A phenylalanine sits in a loop of the target, its ring offering a greasy surface right beside a charged aspartate. The target is a DUF38 domain-containing protein from Caenorhabditis nigoni, possibly just one domain of it, and the binder is a nanobody.

Target sequence: MSFREETELLDFLPFFNPSSLKEIRLNIGRENVGKVFEFSEISKSDQWKNAKILALNTFFMMENLENFKEITMYLENISVDIILKFKKVFLTSASMEKAEISFYNFDEDEQLDEIFGEAVRHVPKTQWFLKILEDSQQILSIEMTFDRFSFSRIERKDVPENAVLSNS

Starting nanobody: QVQLQESGGGLVQPGGSLRLSCAASGLTPGARHMSWYRQAPGKERELVATTPLRRDKTQYADSVKGRFTISRDNAKNTVSLQMNSLKPEDTAVYYCNLLVLEFLSRTNYWGQGTQVTVSS

That phenylalanine is the target's Phe146. Numbering runs sequentially along each chain, with no antibody scheme. Every change is made in the nanobody and judged against the incumbent, the best design so far. All structures and binding effects here are model predictions, and experiments might show otherwise.

## Trial 1: Positions 33 and 101

What happens with leucine in place of His33 and valine in place of Leu101? Predicted binding is reduced. In the starting design, His33 of CDR1 rests against the target's Tyr104 and Phe146, while Leu101 of CDR3 meets its Ser102 and Phe103. The variant cannot be placed reliably on the target, so its contacts are unknown.

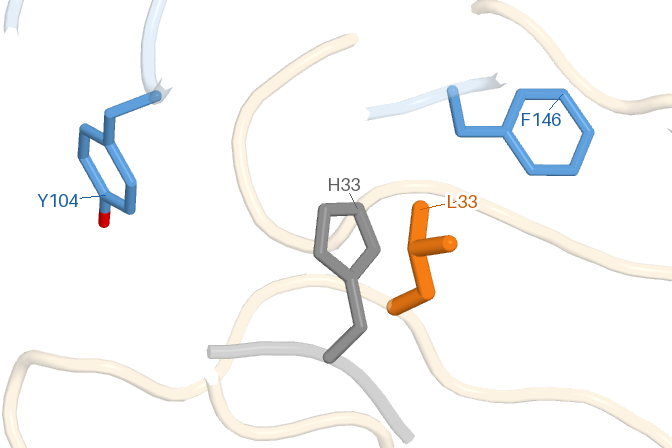
Leucine in place of His33 near the target's Tyr104 and Phe146, with the old side chain gray, the new one orange and target residues blue. Here and below, any dashes link polar atoms that lie close in one sampled model; only those that persist from model to model count as bonds in the text.

## Trial 2: Positions 55 and 106

How does the design fare with glutamine in place of Arg55 and phenylalanine in place of Arg106? Computed binding goes down sharply. Arg55 of CDR2 forms a salt bridge with the target's Asp107, and Arg106 of CDR3 forms one with its Asp147. Neither neutral replacement can do that, a possible cause, but no dependable pose emerges.

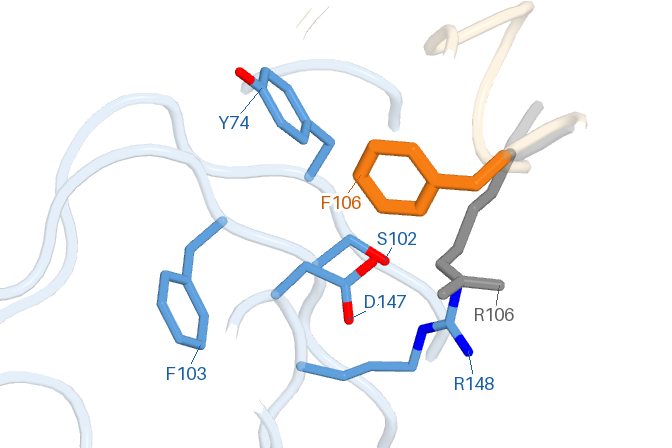
Phenylalanine in place of Arg106, with the target's Asp147 and Arg148 among the residues shown.

## Trial 3: Position 99

What does isoleucine in place of Leu99 do? It is predicted to improve binding, and this design becomes the incumbent. In CDR3, the leucine lies against the target's Asp147, whereas the isoleucine meets its Phe146, plausibly a better partner for a hydrocarbon side chain. The binder's Leu101 also gains contact with the target's Tyr74.

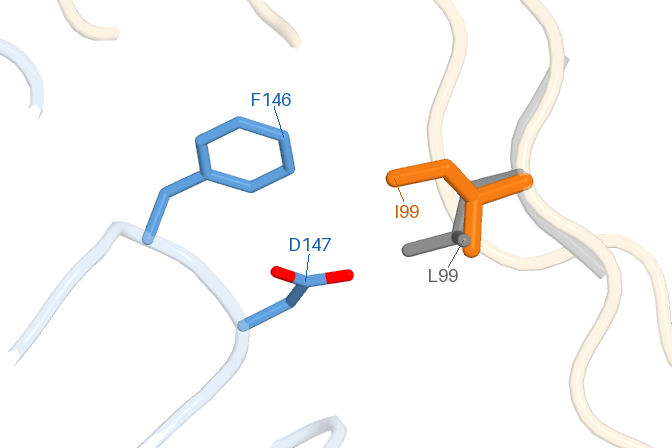
Isoleucine in place of Leu99, beside the target's Phe146 and Asp147.

## Trial 4: Position 105

Does aspartate in place of Ser105 matter? Predicted binding is essentially unchanged, so the incumbent stays. This CDR3 serine only grazes the target's Tyr74, and the aspartate only grazes its Arg25, forming no salt bridge. The position seems too peripheral for the charge to count.

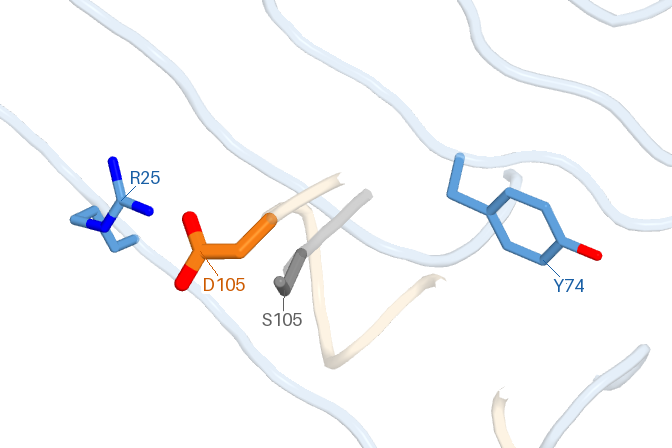
Aspartate in place of Ser105, near the target's Arg25 and Tyr74.

## Trial 5: Positions 52 and 99

What follows from serine in place of Pro52 and leucine in place of Ile99? The pair is predicted to impair binding. In CDR2, the serine trades proline's packing against the target's Tyr104 for a hydrogen bond to it. The leucine leaves the target's Phe146 and returns to Asp147. Undoing the earlier gain probably contributes, though the serine's share is unknown.

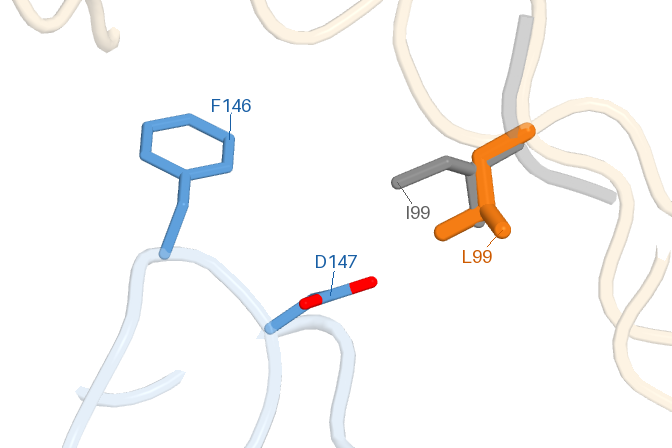
Leucine in place of Ile99, beside the target's Phe146 and Asp147.

## Trial 6: Positions 32 and 106

What about methionine in place of Arg32 and glutamine in place of Arg106? This variant is expected to be a much weaker binder. Arg32 of CDR1 pairs with the target's Glu76 and leans on its Tyr104, while Arg106 pairs with its Asp147. The variant has no trustworthy pose. Arg106 is absent in trial 2 as well, which casts suspicion on its loss without isolating it.

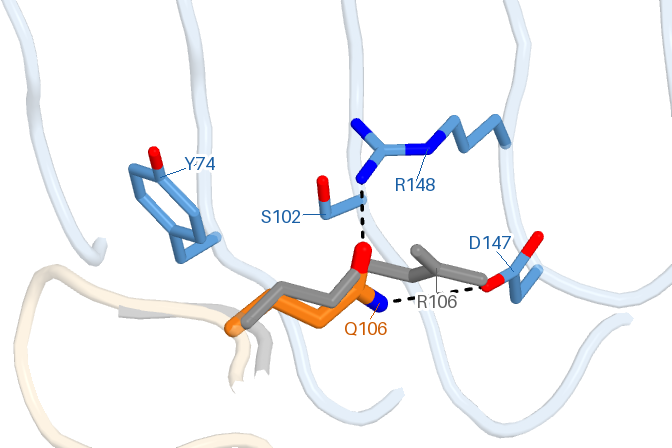
Glutamine in place of Arg106, with the target's Tyr74, Ser102, Asp147 and Arg148.

## Trial 7: Positions 52 and 55

How do serine in place of Pro52 and phenylalanine in place of Arg55 work together? Computed binding goes up, and both changes enter the incumbent. Phe55 gives up arginine's salt bridge to the target's Asp107 and hydrogen bond to its Asn105, but still packs against Tyr104 and Asn105 there. Ser52 merely brushes that tyrosine, while the binder's Arg32 gains a backbone hydrogen bond to it. An aromatic ring may suit this surface, though neither change earns the credit alone.

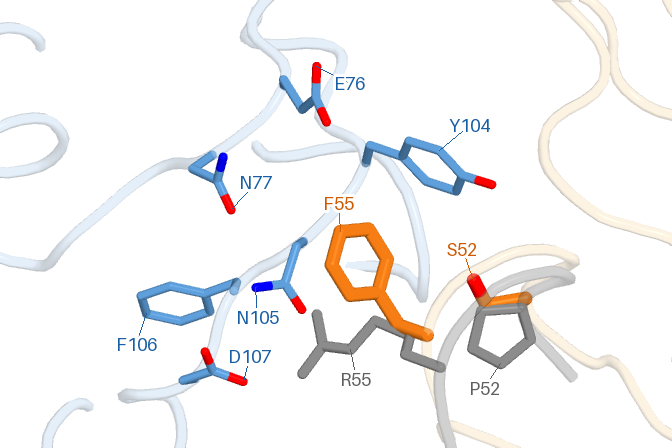
Phenylalanine in place of Arg55 and serine in place of Pro52, around the target's Tyr104, Asn105 and Asp107.

## Trial 8: Position 50

What is the effect of leucine in place of Thr50? It is predicted to be very harmful. Both side chains reach from CDR2 to the target's Phe146, but with leucine that ring loses the binder's framework Leu47 and Ile99, and meets its Lys57 and Gln59. Leucine's shape may fit poorly enough to disturb the packing around the ring.

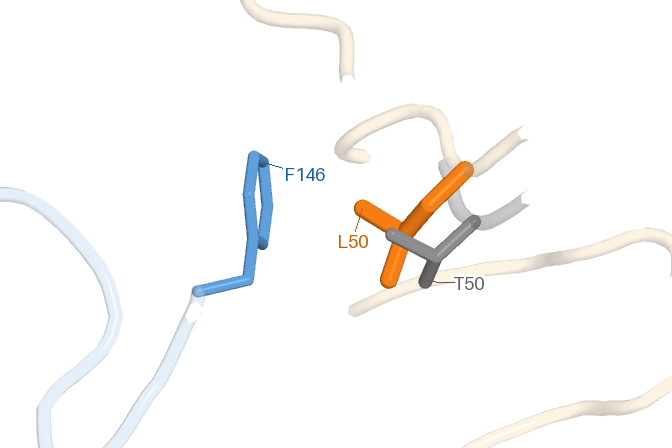
Leucine in place of Thr50, next to the target's Phe146.

## Trial 9: Positions 32 and 54

Where do phenylalanine in place of Arg32 and histidine in place of Arg54 lead? Predicted binding is reduced. Both arginines pack against the target's Tyr104 and make backbone hydrogen bonds to it, and Arg54 of CDR2 also pairs with its Glu76. Phe32 hardly reaches the tyrosine, and His54 holds no lasting contact. New bonds from the binder's Ala31 and His33 apparently fail to compensate.

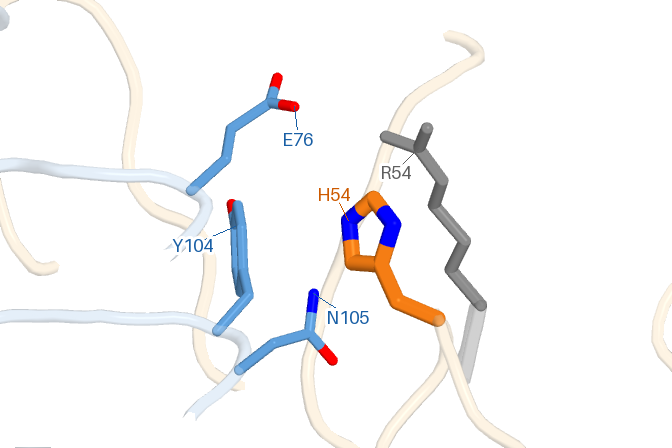
Histidine in place of Arg54 near the target's Glu76, Tyr104 and Asn105, with the old binder laid onto the new pose.

## Trial 10: Positions 50 and 104

What comes of tyrosine in place of Thr50 and glutamine in place of Leu104? Computed binding goes down. Tyr50 still meets the target's Phe146. Leu104 of CDR3 nestles among the target's Arg25, Leu26, Asn27, Ala55, Leu56, Asn57 and Tyr74. Glutamine hydrogen-bonds to the backbone there but packs against less of the pocket. Either change could be responsible, and since the loss is milder than with Leu50, bulk alone seems not to explain position 50.

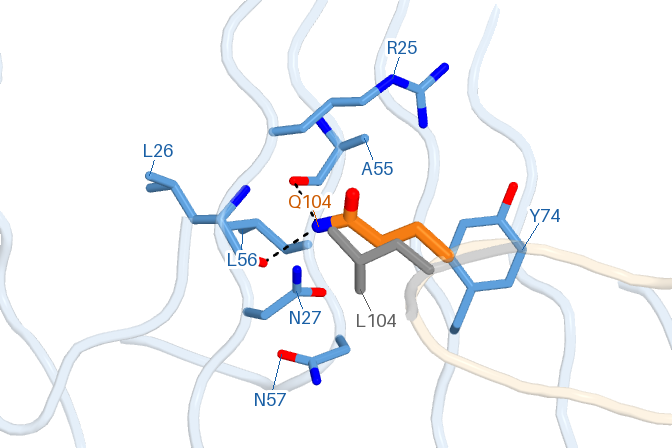
Glutamine in place of Leu104, in the target's pocket that includes Arg25, Leu26, Ala55 and Tyr74.

## Trial 11: Position 101

Does isoleucine in place of Leu101 make a difference? It is predicted to be harmless, with no clear gain, and is not kept. Both isomers rest against the target's Tyr74, which appears to accept either branching pattern.

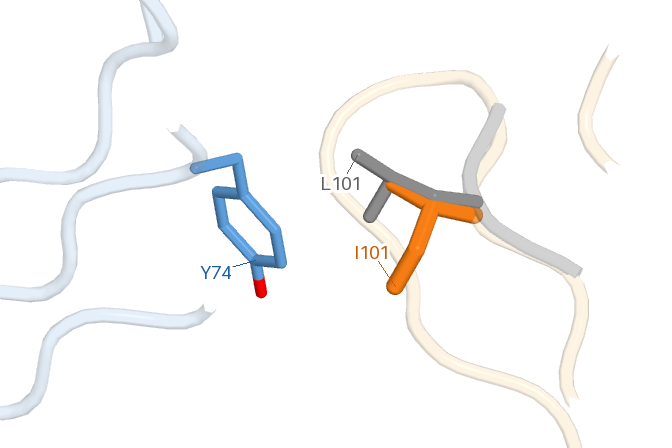
Isoleucine in place of Leu101, against the target's Tyr74.

## Trial 12: Positions 33 and 53

What happens with aspartate in place of His33 and isoleucine in place of Leu53? Predicted binding is greatly reduced. His33 lies against the target's Tyr104, Phe146 and Asp147, whereas Leu53 of CDR2 scarcely touches that tyrosine. A negative charge beside aromatic rings and another aspartate is the likelier culprit, but with paired changes and no reliable pose, this remains a guess.

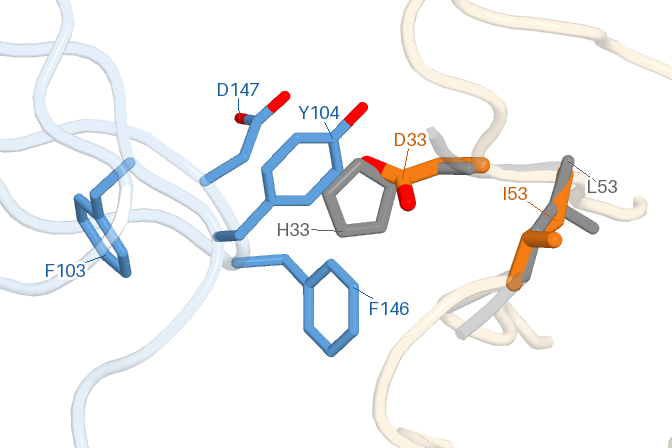
Aspartate in place of His33 and isoleucine in place of Leu53, near the target's Tyr104, Phe146 and Asp147.

## Trial 13: Positions 103 and 104

How does CDR3 respond to lysine in place of Phe103 and serine in place of Leu104? The pair is predicted to impair binding severely. Position 103 makes only glancing contact with either side chain. Ser104 hydrogen-bonds to the target's Leu26, Asn27 and Asn57 but loses leucine's packing against Ala55 and Leu56, among others. The binder's Arg54 also parts from the target's Glu76. As with glutamine, polar bonds seem a poor substitute for filling the pocket.

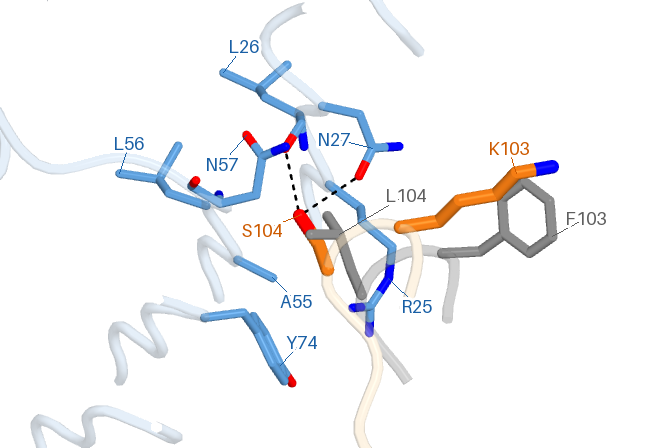
Serine in place of Leu104 and lysine in place of Phe103, by the target's Arg25, Asn27, Asn57 and Tyr74.

## Trial 14: Positions 35 and 55

What do leucine in place of Ser35 and valine in place of Phe55 bring? Computed binding goes down steeply. In CDR1, Leu35 presses on the target's Phe146, which serine only skims, and the binder's Leu47 loses that ring. Val55 falls almost out of reach of the target's Tyr104 and Asn105, and the binder's Arg54 loses its salt bridge. Crowding at one spot and a gap at the other may both contribute.

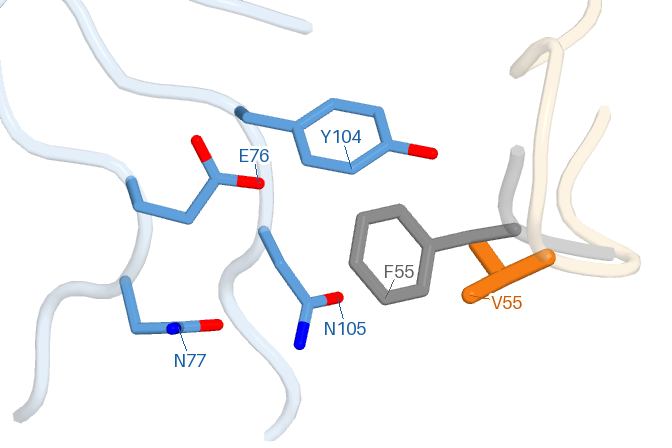
Valine in place of Phe55, near the target's Glu76, Tyr104 and Asn105.

## Trial 15: Positions 35 and 105

And histidine in place of Ser35 with isoleucine in place of Ser105? The result is expected to be a weaker binder. The serines lightly touch the target, and neither replacement keeps a consistent contact. The binder's Leu47 and Ile99 both lose the target's Phe146, so a larger residue at 35 may again disturb its neighbours.

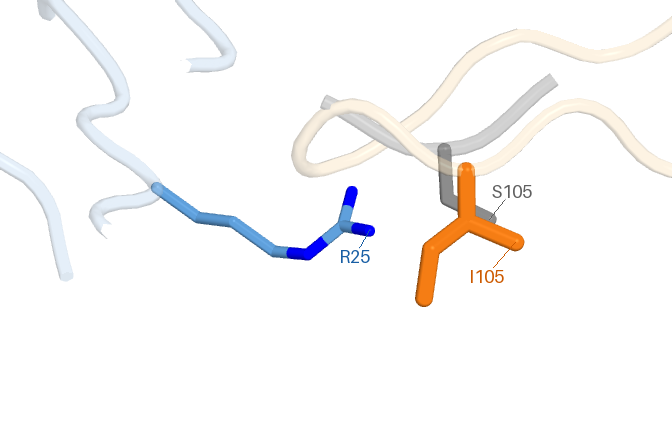
Isoleucine in place of Ser105, with the target's Arg25.

## Trial 16: Position 54

What does aspartate in place of Arg54 do? It is predicted to be harmful. The aspartate keeps the packing and backbone hydrogen bond with the target's Tyr104, and even adds another bond to it. However, the salt bridge to the target's Glu76 is gone, as with histidine, suggesting that a long, positive side chain matters here.

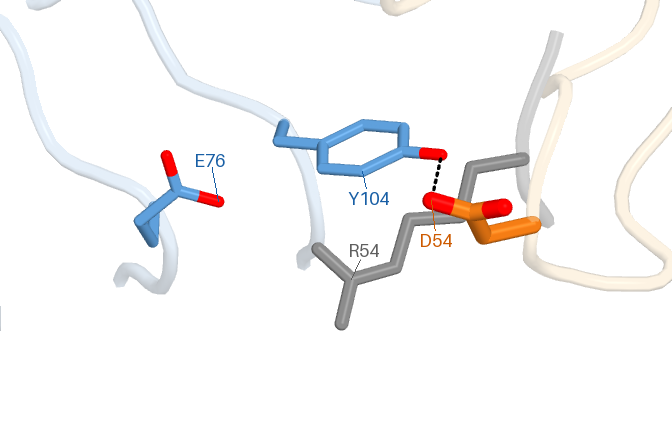
Aspartate in place of Arg54, by the target's Glu76 and Tyr104.

## Trial 17: Position 50

How does valine in place of Thr50 compare? Predicted binding is about unchanged, and threonine stays. Valine keeps the contact with the target's Phe146, and its threonine-like shape may be why it is tolerated. The binder's Leu47 loses the ring here too, so that loss alone cannot explain the result for Leu50.

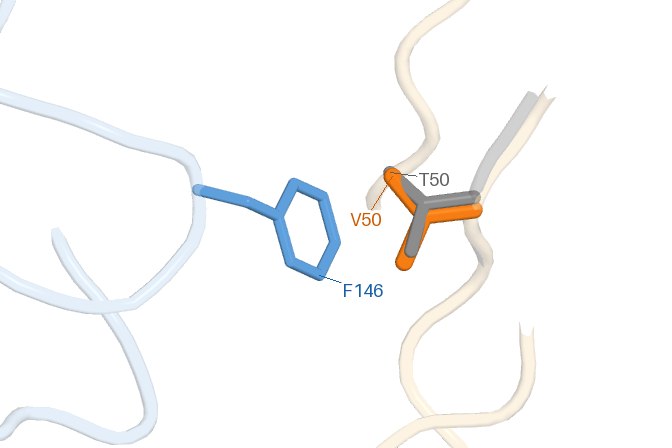
Valine in place of Thr50, next to the target's Phe146.

## Trial 18: Positions 33 and 101

What results from tryptophan in place of His33 and isoleucine in place of Leu101? Predicted binding is improved, and both changes are kept. Trp33 meets the target's Tyr104, Phe146 and Asp147, just as histidine does, and Ile101 stays on its Tyr74. Because Ile101 alone is neutral in trial 11, the gain points to tryptophan, whose broader ring probably covers the same surface more fully.

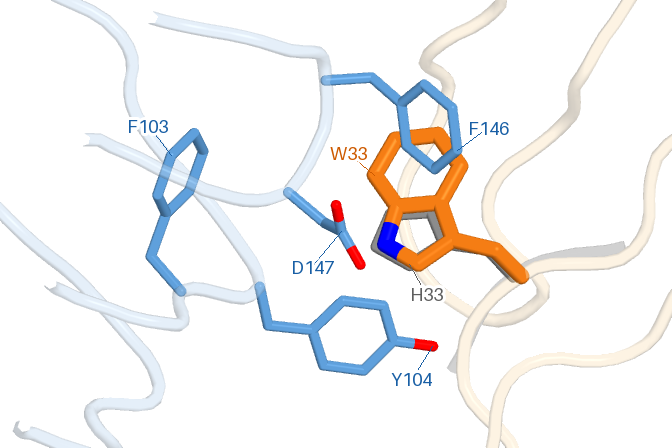
Tryptophan in place of His33, among the target's Phe103, Tyr104, Phe146 and Asp147.

## What this target wants

The best design overall comes from trial 18 and carries Trp33, Ser52, Phe55, Ile99 and Ile101. It is expected to be a much stronger binder than the start, and its interface is modelled with confidence.

Final nanobody: QVQLQESGGGLVQPGGSLRLSCAASGLTPGARWMSWYRQAPGKERELVATTSLRFDKTQYADSVKGRFTISRDNAKNTVSLQMNSLKPEDTAVYYCNLIVIEFLSRTNYWGQGTQVTVSS

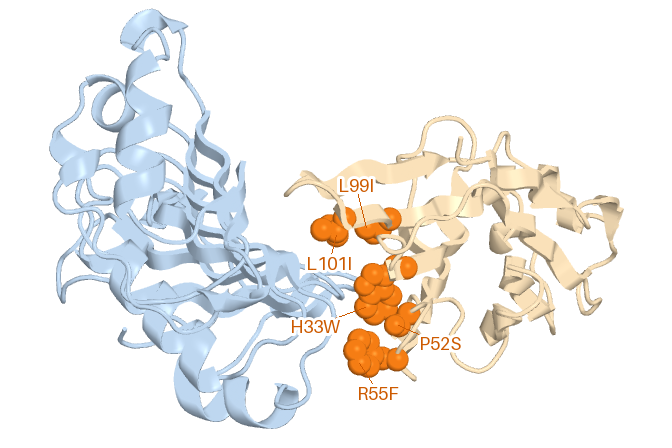
The final complex, with the target pale blue, the binder pale orange and side chains that differ from the start as orange spheres.

The predictions favor close packing around the target's Phe146 and Tyr104. That means a large aromatic residue at binder position 33 to span both, isoleucine at 99, and a compact threonine or valine at 50. Phenylalanine at 55, together with serine at 52, suits the Tyr104 side. In CDR3, they favor leucine at 104 to fill the pocket by the target's Tyr74, with leucine or isoleucine at 101.

They also favor keeping the binder's Arg54 opposite the target's Glu76 and, less certainly, its Arg32 against Tyr104 and Arg106 opposite Asp147.

The clearest things to avoid are leucine at 50 and aspartate at 54. On the evidence of paired changes only, the predictions also discourage polar residues at 104, leucine or aspartate at 33, valine at 55, and larger side chains at 35.